User: The target is a DUF192 domain-containing protein from Enterocloster, possibly just one domain of it, and the design is a 90-residue minibinder.

Target: MVYQLYDEQNRTKLLERVGLADDFWLRFLGLMGRSHLPKGEGLFLKKVGSVHTCFMRFTIQVIYLDRDYRVIAKEVLQPWRCGKLYKRAAHVLETGITDGDNIHIDMILRLESCN

Starting binder: SHEEENARPAERLFHIMKEAGRELIEEEGASKEEILGAVRMVKGMALKGIQAAYERSLAEGVDPAEAKALSQARTKALLNEMRRLEEIFQ

What is the site like?

Reply: It is largely hydrophobic. A target helix presents Phe24, Trp25, Phe28 and Leu29, while loops supply Met32, His52, Cys54, Phe55, Trp80 and the charged Lys47 and Arg57. All structures and binding outcomes here are computed, not measured.

User: Leu13, in the binder's first helix, touches the target's Phe28, Leu29 and Met32. True or false: L13F would outperform the starting design.

Reply: False, it is predicted to underperform badly. Phenylalanine keeps those contacts and adds the target's Trp25, but its rigid ring may fit less well than leucine.

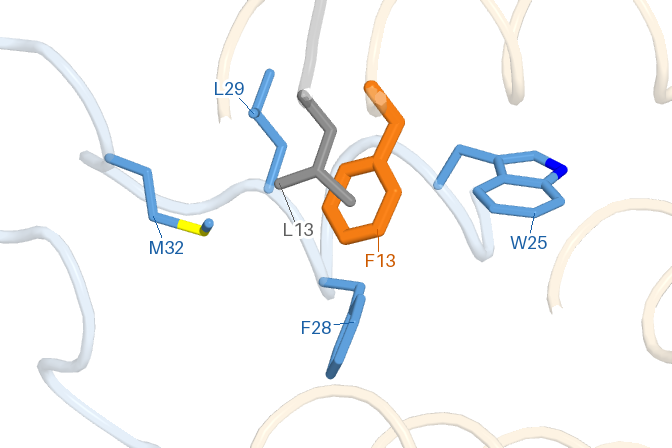
L13F by the target's Trp25, Phe28, Leu29 and Met32, with the old side chain gray, the new orange and target residues blue. In every panel, a dashed line is a polar contact in that particular model; the discussion ignores those that don't recur across predictions.

User: Evaluate L13Y, replacing the same leucine.

Reply: It probably binds far more weakly than the start. Tyrosine also reaches the target's Trp25 but loses Met32, again suggesting that a ring is awkward here.

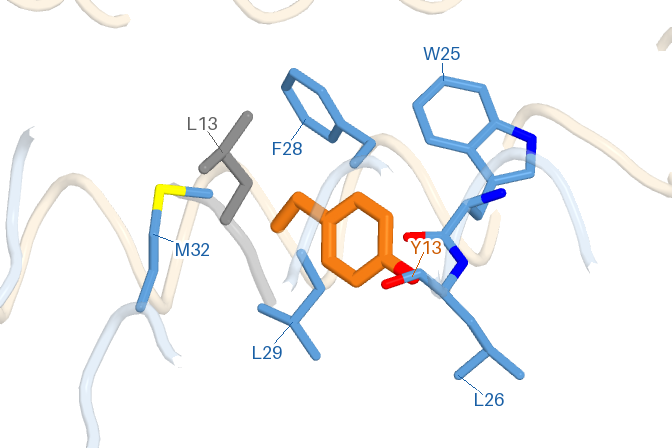
L13Y by the target's Trp25, Phe28, Leu29 and Met32.

User: The binder's Arg12 only grazes the target's Leu29. With R12M, would binding get stronger?

Reply: No, it is expected to weaken. Methionine grazes Leu29 too, so the contacts don't explain the drop.

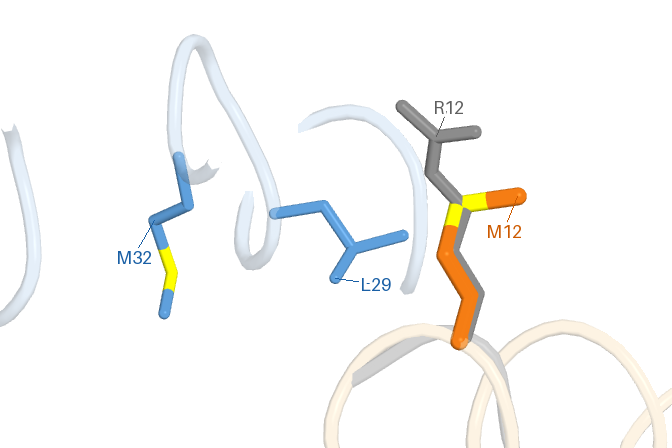
R12M near the target's Leu29 and Met32.

User: Ile50, in the binder's second helix, rests against the target's Phe24. Good or bad for binding: I50Y?

Reply: Very bad, in the prediction. No reliable bound arrangement emerges, so the new contacts are unknown. Tyrosine may be too bulky here.

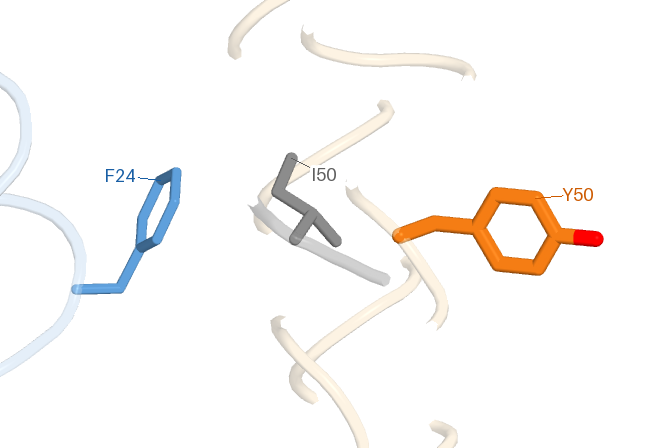
I50Y, overlaid on the earlier design's pose, by the target's Phe24.

User: Asn6, early in the binder's first helix, hydrogen-bonds to the target's Trp25. How does N6H stack up?

Reply: Behind the start in predicted binding. Histidine keeps the bond and also leans on Trp25, leaving the loss unexplained.

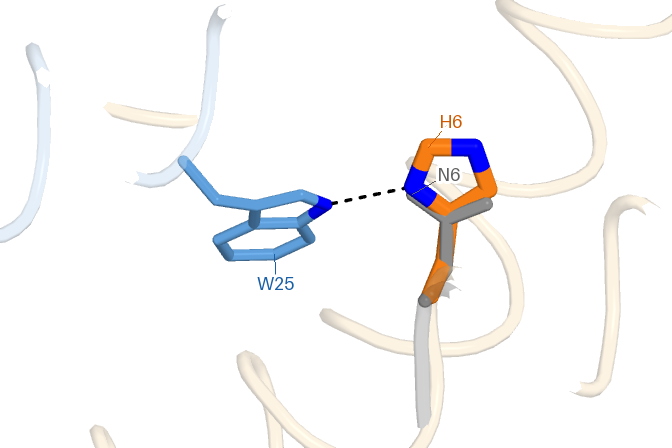
N6H by the target's Trp25.

User: Is N6S, at that same hydrogen-bonding position, likely to strengthen binding?

Reply: No, it is probably neutral. Serine preserves the bond, and both it and the binder's Arg74 lie against Trp25. A small polar side chain seems sufficient, but Asn6 stays.

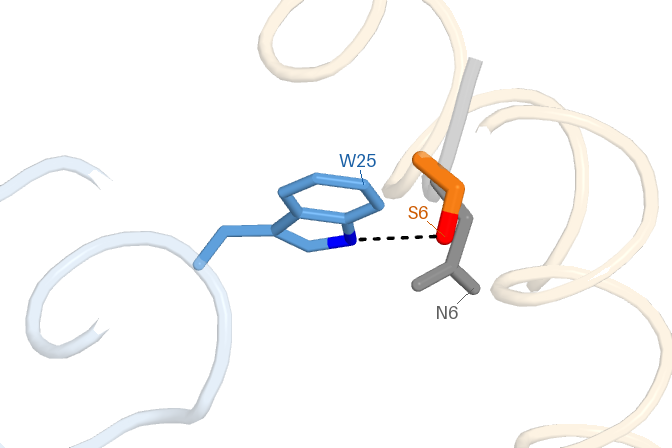
N6S by the target's Trp25.

User: Leu24, in the binder's first helix, contacts the target's Trp80. True or false: L24K would outperform the start.

Reply: True, it is predicted to bind better, and this becomes the best design so far. Lysine still touches Trp80, perhaps laying its carbon chain along the ring with its charge in water. The gain comes even though the binder's Glu60 loses its salt bridge to the target's Lys47.

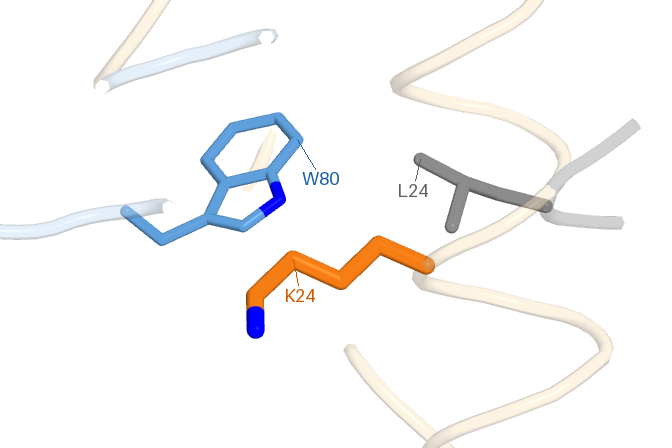
L24K by the target's Trp80.

User: With Lys24 in place, the binder's Asn6 both bonds to and rests on the target's Trp25. Evaluate N6S now.

Reply: It probably matches the best design so far. Serine again keeps both interactions, and Asn6 is retained.

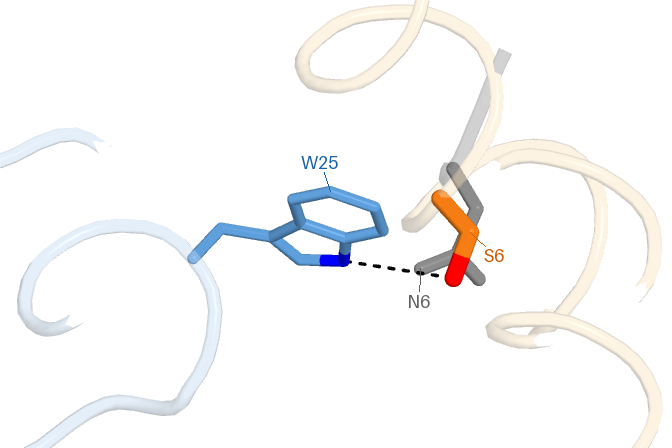
N6S in the Lys24 design, by the target's Trp25.

User: The binder's Ile16 touches the target's Met32 and Gly33, and its Met17 touches Phe55. With I16M and M17L together, would binding get stronger?

Reply: No, it is predicted to weaken sharply. Met16 keeps only Met32, while Leu17 still meets Phe55. The binder's Ile35 and Val39 lose the target's Trp80 and Phe55, respectively, hinting that the second helix sits differently. Neither substitution can be blamed alone.

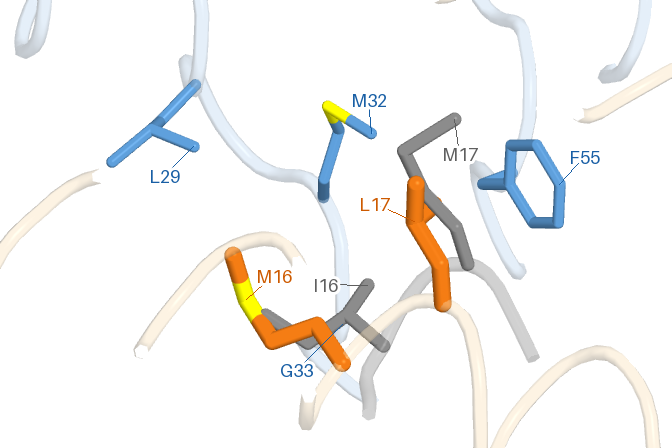
I16M and M17L near the target's Leu29, Met32, Gly33 and Phe55.

User: The binder's Pro9 sits against the target's Trp25, and its Leu13 against Phe28 and Leu29. Good or bad: P9G with L13Y?

Reply: Bad for predicted binding. Gly9 hardly reaches Trp25. Tyr13 touches that residue and hydrogen-bonds to its backbone, but leaves Phe28. The new bond apparently cannot repay the lost hydrophobic contact.

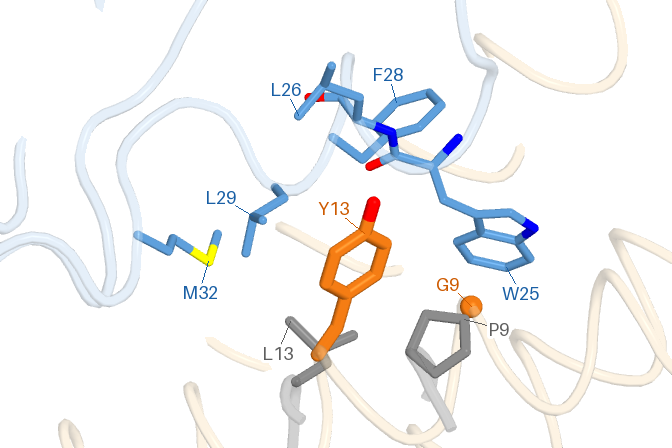
P9G and L13Y near the target's Trp25, Phe28, Leu29 and Met32.

User: Ala38, in the binder's second helix, touches the target's Phe55. How does A38H stack up against the best design so far?

Reply: Roughly level in modelled binding. Histidine adds the target's Cys54 and Trp80, so there seems to be room, though burying a polar ring may cancel the benefit. Ala38 stays.

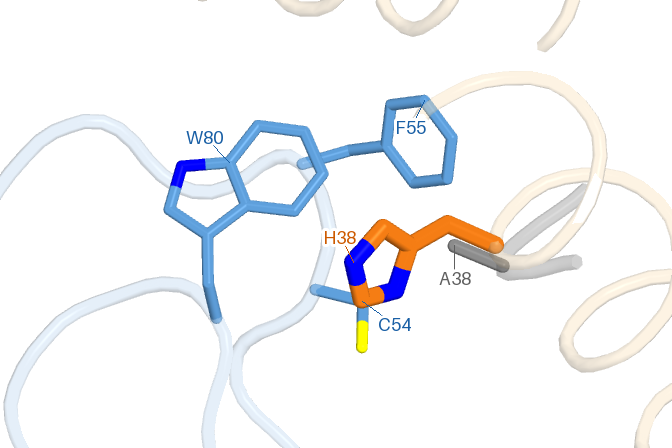
A38H by the target's Cys54, Phe55 and Trp80.

User: Ala20, in the binder's first helix, also touches the target's Phe55. Is A20M likely to strengthen binding?

Reply: No, it probably weakens it. Methionine extends to the target's Met56 and Arg57, while the binder's Val39 loses Phe55. The added reach may cost some fit elsewhere.

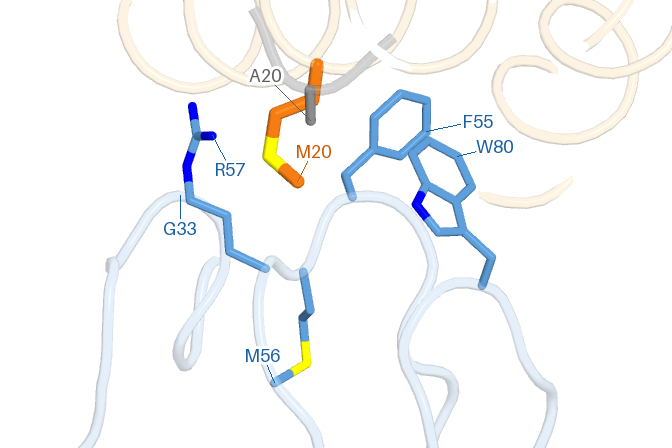
A20M near the target's Phe55, Met56, Arg57 and Trp80.

User: Ala46, in the binder's second helix, meets the target's Phe28. True or false: A46G would outperform the best design so far.

Reply: False, it is predicted to do far worse, with no dependable bound structure. Glycine removes a methyl group and tends to loosen helices, and either could matter.

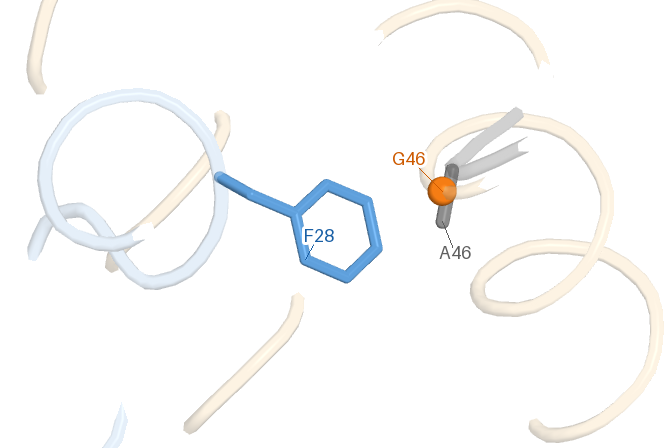
A46G, overlaid on the earlier design's pose, by the target's Phe28.

User: The binder's Leu13 contacts the target's Phe28 and Leu29, and its Glu23 just brushes Arg57. Evaluate L13D with E23D.

Reply: The pair probably underperforms the best design so far. Asp23 forms a salt bridge with Arg57, but Asp13 keeps only Leu29. A charge in that hydrophobic patch is a plausible cost, though the two effects aren't separated.

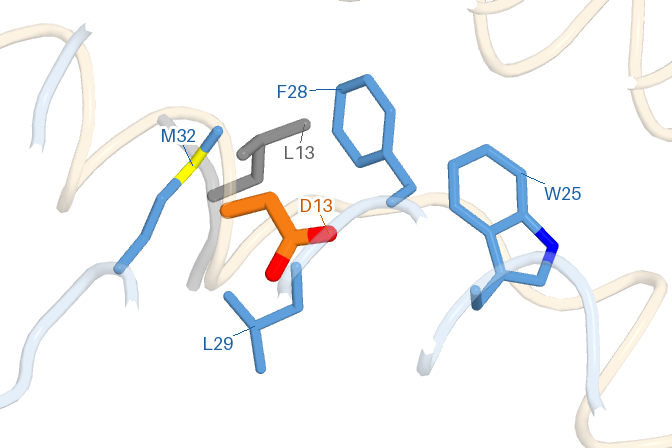
L13D near the target's Trp25, Phe28, Leu29 and Met32.

User: The binder's Ala20 touches the target's Phe55, while Glu81, in its third helix, makes no lasting contact. With A20M and E81M, would binding get stronger?

Reply: Yes, it is predicted to, making this the best design so far. Met20 again spans the target's Phe55, Met56 and Arg57, and Met81 settles against Trp25 and Phe28. Since A20M alone loses ground, E81M makes the difference, probably by giving those rings a nonpolar partner. Whether it needs Met20 is unknown.

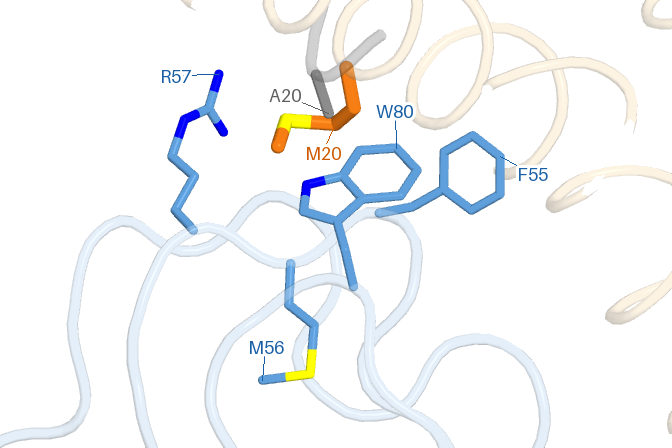
A20M in the double variant, by the target's Phe55, Met56, Arg57 and Trp80.

User: The binder's Met20 now lies against the target's Phe55, Met56 and Arg57. Good or bad: M20F?

Reply: Very bad for expected binding. Phenylalanine adds the target's Trp80, but the binder's Met17, Met41 and Met45 lose Phe28, His52 and Val51, respectively. The stiff ring may nudge the helices out of place.

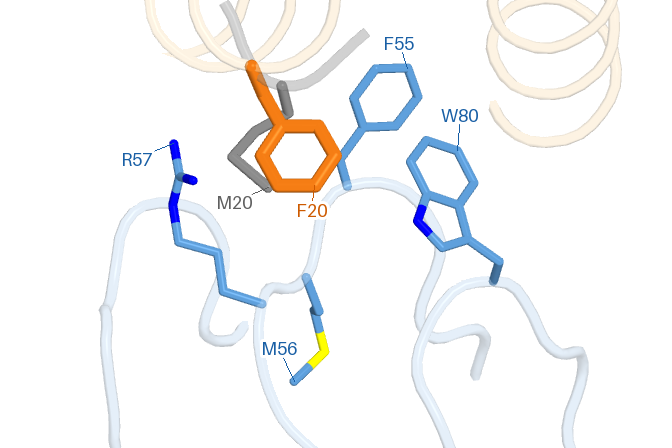
M20F by the target's Phe55, Met56, Arg57 and Trp80.

User: Which design is best overall?

Reply: The one from step 15, carrying L24K, A20M and E81M. It is predicted to bind far better than the start, with a confidently modelled interface.

Final binder: SHEEENARPAERLFHIMKEMGREKIEEEGASKEEILGAVRMVKGMALKGIQAAYERSLAEGVDPAEAKALSQARTKALLNMMRRLEEIFQ

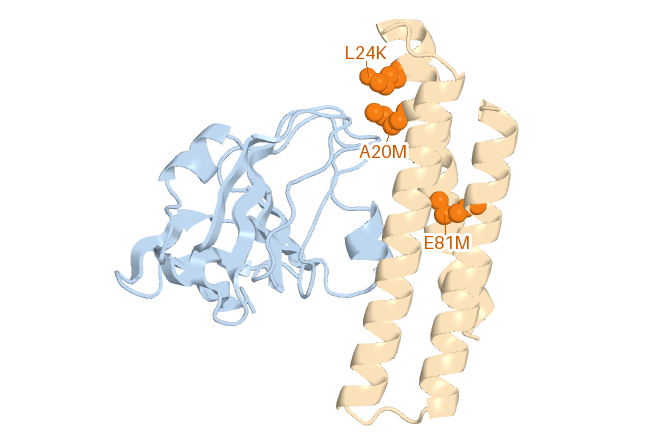
The final complex, with the target pale blue, the binder pale orange and the changed side chains as orange spheres.

User: What does this target want from a binder?

Reply: The predictions favor nonpolar, nonaromatic side chains against its exposed rings. The binder's Leu13 and Met81 cover the target's Trp25 and Phe28, while its Ala46 and Ile50 end up against Phe24. Along the target's loops, the binder's Ile16 meets Met32, its Met17 and Met20 meet Phe55, and lysine is preferred to leucine beside Trp80. Binder position 6 takes asparagine or serine for a hydrogen bond to Trp25, and position 38 accepts alanine or histidine.

The predictions disfavor aromatic rings at binder positions 13, 20 and 50, glycine at 46, histidine at 6, methionine at 12, and Met20 without Met81. The pairs I16M with M17L, P9G with L13Y, and L13D with E23D also fare poorly. Extra contacts alone do not ensure better predicted binding.